Mutating an antibody Fv against a Rhodanobacter DUF6916 protein

The target was a DUF6916 domain-containing protein from unclassified Rhodanobacter, possibly a single domain of it: MSYLELHHFLPHLNEIFASSYNDEPVAFILVEATPLGMTSASRQPFSLLFFCERAEVMPQSLYQLRHSIMGDFAIFMVPIARQANGFIYQAVFN

The starting Fv, with heavy and light chains each numbered sequentially: VH: QVQLKESGPDLVQPSQTLSLTCTVSGFSFSYGEDHWVRQPPGKGLEWVGTLYYSRRTNYNSALKSRLSISRDTSKNQVFLKLSSLETEDTAMYYCTRLSLDLEDDKLKNYWGQGTSVTVSS VL: DIQMTQTTSSLSASLGDRVTFSCRASQDVYGALNWYQQKPDGTVKLLIFYASNLASGVPSRFSGSGSGTDYSLTIANLEQEDFATYFCQQKFGGLYTFGSGTKLEIK

Co-folded model of the target and the binder:
């Protein structure tokens, strides 16, 4: 799982990626997966948006994610918006 | 032991609105997605729509204009409303849940037994 | 929308046989392909998720394979309980489409 690409995530839109924060389980729901700009010769950059339902925002951080198909991986995410009952977190892959 | 049970009217008239309830029983805390699937007599399975944990929905494009799926999490119930019924909406209706247990990371799928709905004048 | 084609409507086989079901998508679904069994009484259960992962409680005689647009379900050593109808379903992009199903009948 060393090289994650946009097409690895597209089948898993709206699926849950499990994690933890301050020793509590949290769920990140993949709500968007989009390409960024024109492709380079070797790699398409892309953005992922995750939704997490919480009263308080979690910090930008490296989060350890677990997914039933994609397995375990670390992803750096930044909170970018409040949405009704939670927050949107963005990961960018270059 | 998680069980799903569909309930609602078994006979409805054209132009009415179908309202079905999927009740989830047993001890279950889950992050998951709920689906409605139907099967017209003698035909295959047809996806009706999905309600995700995020409360976003995706609907079958042919049904989207008449369809609403929602839930009451406090009662562990999922609802289907299908308006402007036609005889072609006659089918067995199933609810199904795909759930993830965050403690053991197991993905489990549950189906109800189905409920028969006839749309006839 | 993505169409799912199961060109064979029925298969005949004997107890102990190995059978293979085919399913084709109208475009790449990147392995987002499930297999379901529907028994004659209407009971439905998930057998295979994401092309090749065996669902909990499903016997190991069931297996799935494929990628891109072409996917297969294989049952080894057929048992009486395996005579049922088998549906594939794609879930790429959060839209769910079933194939028309293949009925497995006893020879």

All structures and binding outcomes here were predicted by computation, and none was measured.

The first step was heavy L100E, in CDR-H3. Carrying it, the binder was predicted to bind better than the starting design. Glutamate kept the leucine's packing against target I16 but put a negative charge near target E15, normally a liability, so its own contacts did not explain the gain. Elsewhere, heavy L102 picked up target V26 and A27, and light G93 formed a backbone hydrogen bond with target L10, which suggested a better overall seating. This variant became the parent.

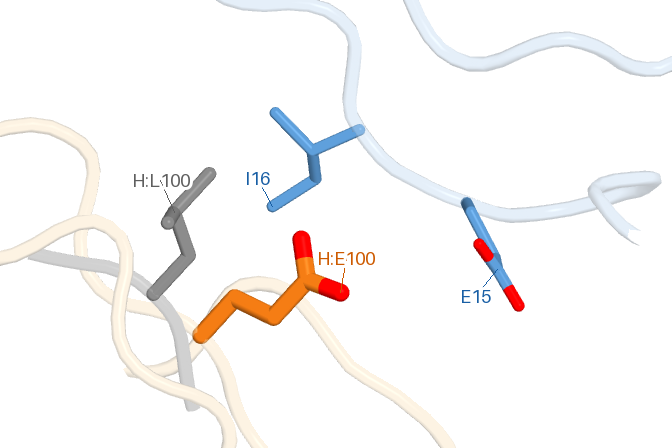
Heavy L100E beside target E15 and I16, with the old side chain gray, the new one orange and target residues blue. In every panel, a dashed line is a polar contact in that particular model; the text goes by what most predictions agree on, which may be fewer bonds.

For heavy S54W/light Y30S, the binding outlook was strongly negative. In the parent, heavy S54 in CDR-H2 only grazed target N14 and V31, while light Y30 in CDR-L1 rested on target H7. The variant could not be docked with confidence. Either the bulky tryptophan or the missing tyrosine ring might have been responsible, and both mutations were dropped.

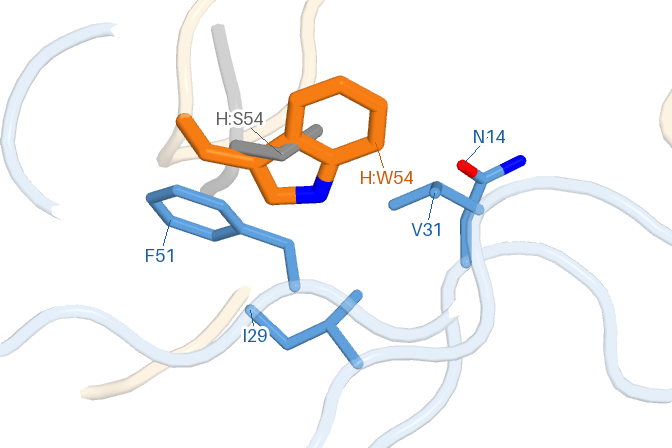
Heavy S54W with target N14, I29, V31 and F51.

Predicted affinity for heavy Y31I/light F92Q fell far below the parent's. Heavy Y31 in CDR-H1 had covered target I16, A27 and I29, a nonpolar patch of strand residues, and light F92 in CDR-L3 had lain against target L10 and P11. With both rings gone, no reliable complex emerged, and the blame could not be divided. The parent was kept.

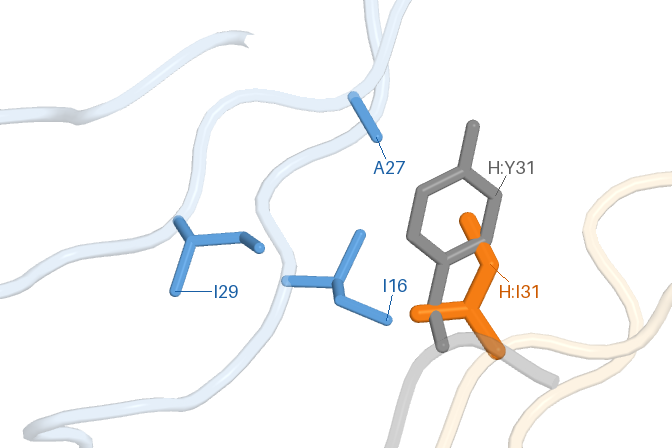
Heavy Y31I with target I16, A27 and I29.

With heavy L102M/light F92L, the binder was expected to bind about as well as the parent. In CDR-H3, heavy L102 had touched target A18, V26 and A27, whereas methionine reached only A27. Leucine at light 92 preserved the phenylalanine's packing on target L10 and P11. Both sites stayed hydrophobic, which may explain the tolerance, but neither mutation was retained.

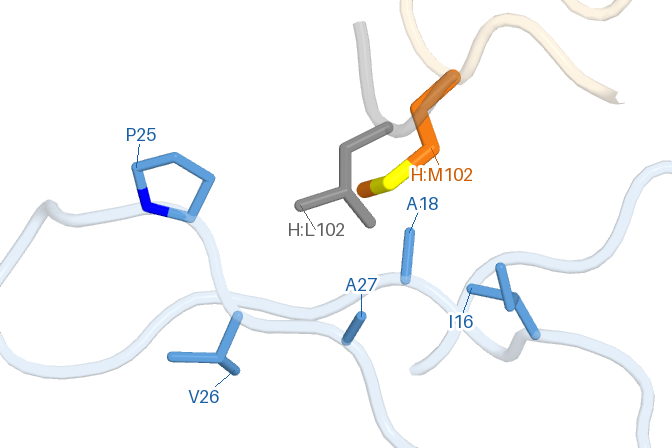
Heavy L102M with target I16, A18, P25, V26 and A27.

Light Y30R had a sharply negative binding outlook. The tyrosine had packed against H7 on a target helix, but arginine merely brushed H7 and P11, and the backbone bond from light G93 to target L10 disappeared. New hydrogen bonds from heavy E100 to target S68 and from the heavy L102 backbone to target R66 did not compensate. A flat ring seemed to suit the histidine better than a flexible, charged chain, and tyrosine stayed.

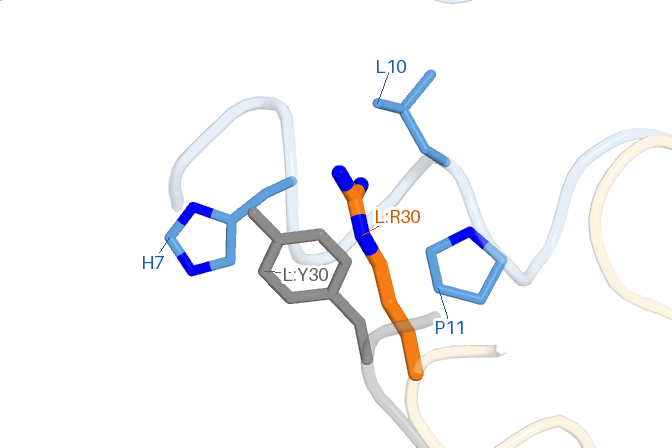
Light Y30R with target H7, L10 and P11.

Predicted affinity for heavy S54N dropped steeply. Where serine had made only glancing contact with target N14 and V31, asparagine packed against target F51, while heavy L102 lost target V26 and A27. The longer polar side chain may have shifted the heavy chain, gaining one contact at the expense of others. The mutation was discarded.

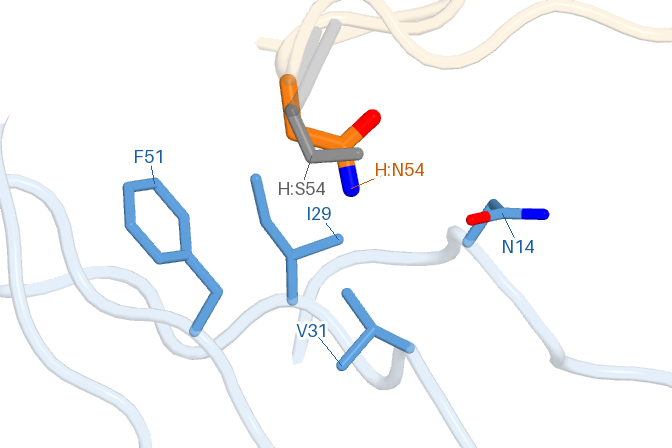
Heavy S54N with target N14, I29, V31 and F51.

Carrying heavy Y31H/R56T, the binder was predicted to be severely impaired relative to the parent. A smaller, more polar ring replaced the tyrosine over target I16, A27 and I29, and a short threonine replaced the CDR-H2 arginine that had leaned on target V31. The binding mode became uncertain, and neither mutation could be singled out. The parent stood.

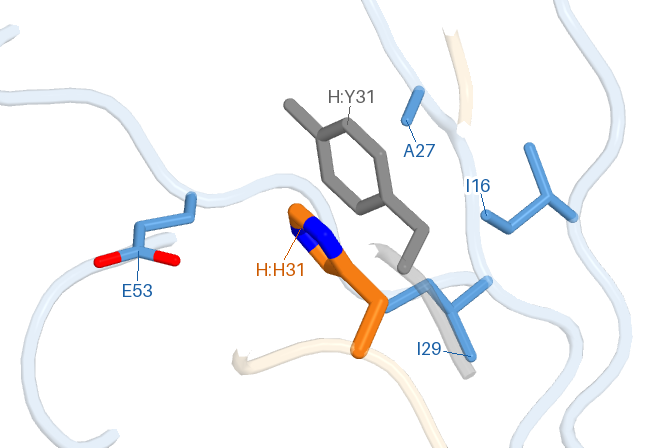
Heavy Y31H with target I16, A27, I29 and E53.

For heavy S54T, the binding outlook was positive. Threonine packed on target I29, which serine had not, although the backbone bond between light G93 and target L10 was lost. One added methyl group plausibly reached the isoleucine without the reach of asparagine or the bulk of tryptophan. This variant, heavy S54T/L100E, became the parent.

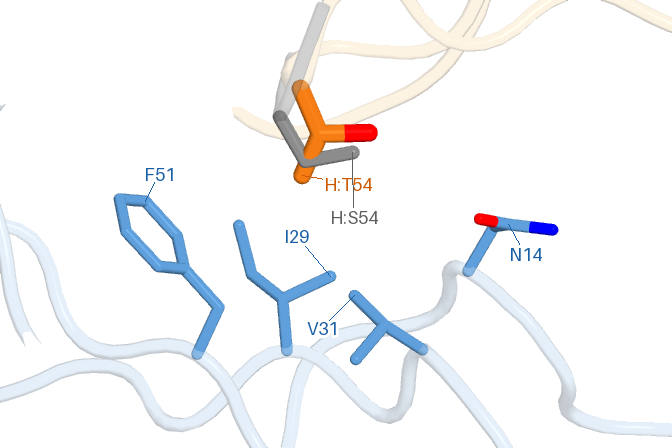
Heavy S54T with target N14, I29, V31 and F51.

Predicted affinity for heavy Y31D was far lower than the parent's. The tyrosine's cover over target I16, A27 and I29 gave way to a short carboxylate, and no trustworthy docking remained. This step isolated heavy 31. Together with the paired isoleucine and histidine variants, it suggested that the patch needed a broad, largely nonpolar ring. Tyrosine was kept.

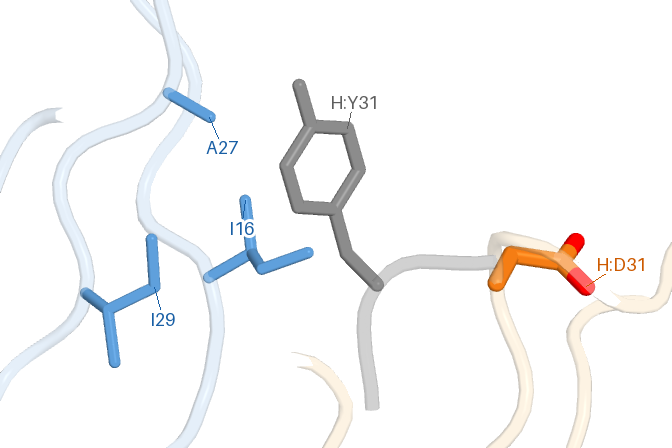
Heavy Y31D with target I16, A27 and I29.

With heavy L102F, the binder was modelled as binding worse than the parent. Leucine had fitted against target A18, P25, V26 and A27, and phenylalanine traded P25 for I16. In CDR-H2, heavy Y53 stopped packing on target E53, and heavy R56 lost a hydrogen bond to the target V31 backbone. The rigid ring may have tilted the heavy chain in a way that leucine and methionine did not. It was not adopted.

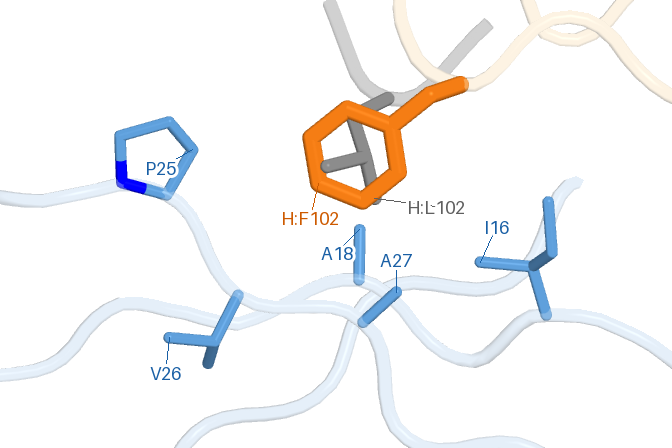
Heavy L102F with target I16, A18, P25, V26 and A27.

Heavy D105N, in CDR-H3, had a neutral binding outlook. In the parent model, aspartate only skimmed target S68, and asparagine was similarly loose near target A18, R66 and S68. The aspartate had formed a salt bridge with R66 in the starting design, but that pairing appeared intermittent and the charge dispensable. The parent was unchanged.

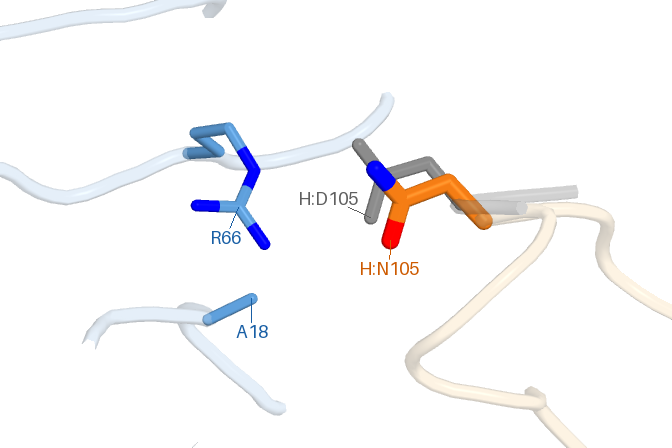
Heavy D105N with target A18 and R66.

Predicted affinity for heavy Y53M went down greatly. The tyrosine had packed on target I29 and E53 and hydrogen-bonded to E53. Methionine kept I29 and added I16 but lost E53 altogether, and heavy L102 slipped off target V26. The site seemed to call for both a nonpolar face and a hydrogen-bond donor, and methionine offered only the first. Tyrosine remained.

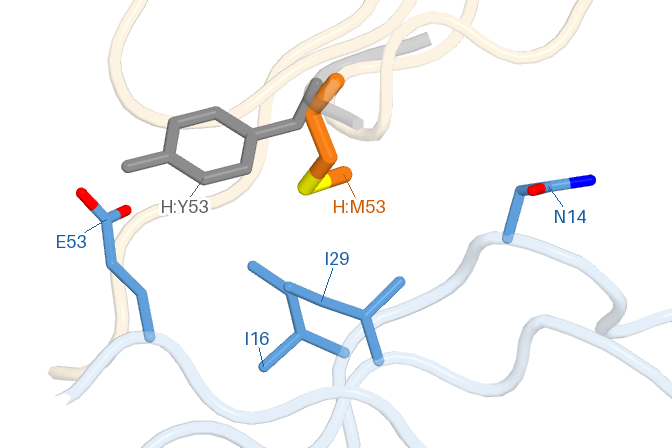
Heavy Y53M with target N14, I16, I29 and E53.

Carrying heavy E33Q, in CDR-H1, the binder was predicted to match the parent closely. Glutamate had no consistent contact with the target, and glutamine came only lightly against target N14. Neither engaged the surface enough for the charge to matter much, it seemed, and the mutation was left out.

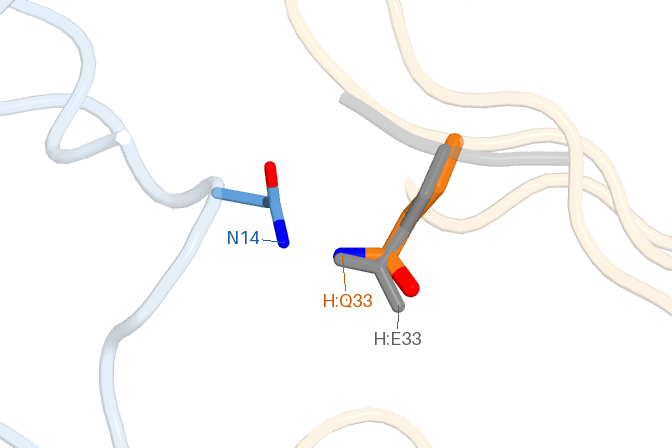
Heavy E33Q with target N14.

The binding outlook for heavy Y52D, in CDR-H2, was very poor. The ring had lain against target N14, which aspartate scarcely reached. Heavy T54 gained target F51 and light Y50 gained packing on target E15, but heavy L102 lost target V26 and A27. As with heavy S54N, contact with F51 coincided with CDR-H3 loosening, perhaps because the heavy chain had rocked without the tyrosine's support. The parent was retained.

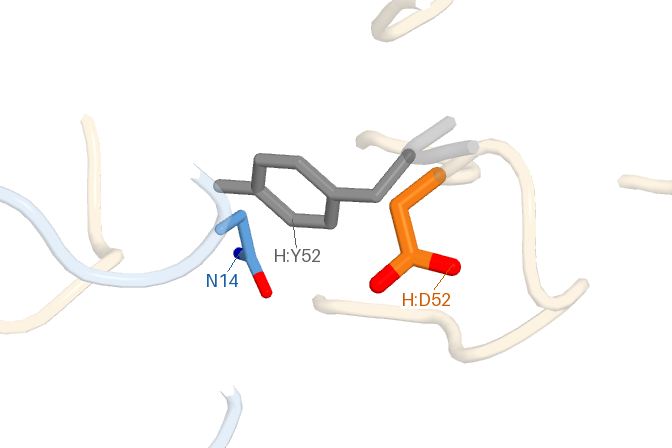
Heavy Y52D with target N14.

Predicted affinity for heavy S30K/light F92Y rose above the parent's. In CDR-H1, heavy S30 had made no lasting contact, whereas lysine formed a salt bridge with target E53. Tyrosine at light 92 packed on target L10 and P11 just as phenylalanine had. Light G93 regained its backbone bond to target L10, while heavy R56 lost its bond to the target V31 backbone. The salt bridge was an attractive explanation, but neither mutation was tested alone. Both entered the parent.

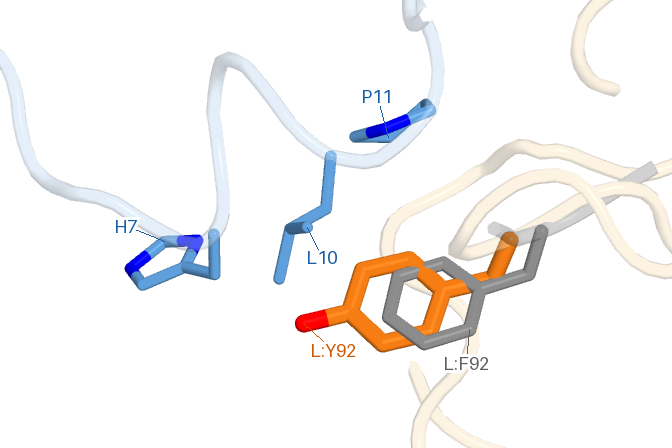
Light F92Y with target H7, L10 and P11.

With heavy L107S, in CDR-H3, the binder was expected to be essentially unchanged from the parent. Leucine had touched target S68 in the starting design, but here neither it nor serine held a steady contact, which probably explained the indifference. Leucine was kept.

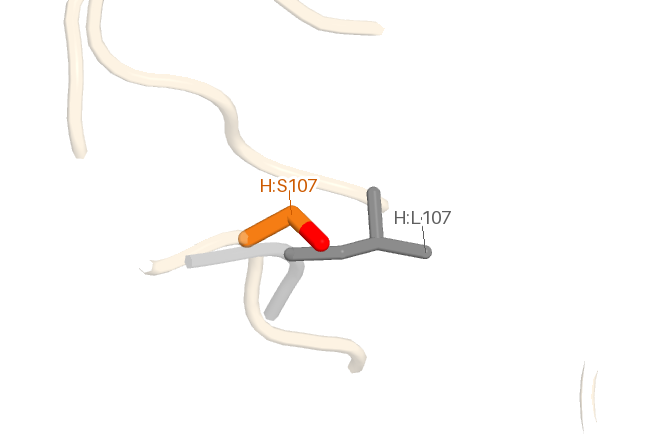
Heavy L107S, with no target residue close enough to be drawn.

The best design carried heavy S30K/S54T/L100E and light F92Y. It was predicted to bind far better than the starting Fv, with a confidently modelled interface: VH: QVQLKESGPDLVQPSQTLSLTCTVSGFSFKYGEDHWVRQPPGKGLEWVGTLYYTRRTNYNSALKSRLSISRDTSKNQVFLKLSSLETEDTAMYYCTRLSEDLEDDKLKNYWGQGTSVTVSS VL: DIQMTQTTSSLSASLGDRVTFSCRASQDVYGALNWYQQKPDGTVKLLIFYASNLASGVPSRFSGSGSGTDYSLTIANLEQEDFATYFCQQKYGGLYTFGSGTKLEIK

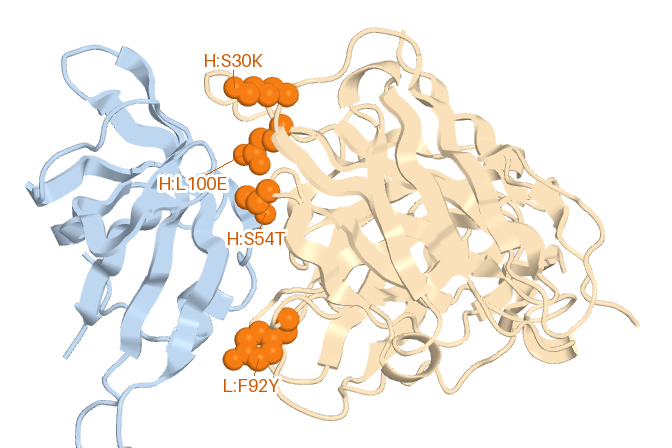
The final complex, with the target pale blue, the binder pale orange and side chains that differ from the start as orange spheres.

Taken together, the predictions favored tyrosines at the heart of the heavy-chain interface: Y31 over target I16, A27 and I29, Y52 against target N14, and Y53 spanning target I29 and E53. Beside them, heavy 54 did best as a small threonine touching target I29, and heavy 102 as an aliphatic residue on target A18 and P25 through A27. Glutamate was preferred to leucine at heavy 100, for reasons that stayed unclear. Lysine at heavy 30, opposite target E53, was part of a favorable pair.

On the light chain, the predictions favored tyrosine at 30 against target H7 and a hydrophobic or aromatic residue at 92 against target L10 and P11. Light F49 on target I69, light Y50 bonding to target P11, H12 and E15, and light K91 paired with target E15 completed the modelled interface but were never varied. Heavy 33, 105 and 107 tolerated the substitutions tried. The changes to avoid, by these predictions, were replacing the tested interface tyrosines with charged or non-aromatic residues, going beyond threonine's size at heavy 54, and putting phenylalanine at heavy 102.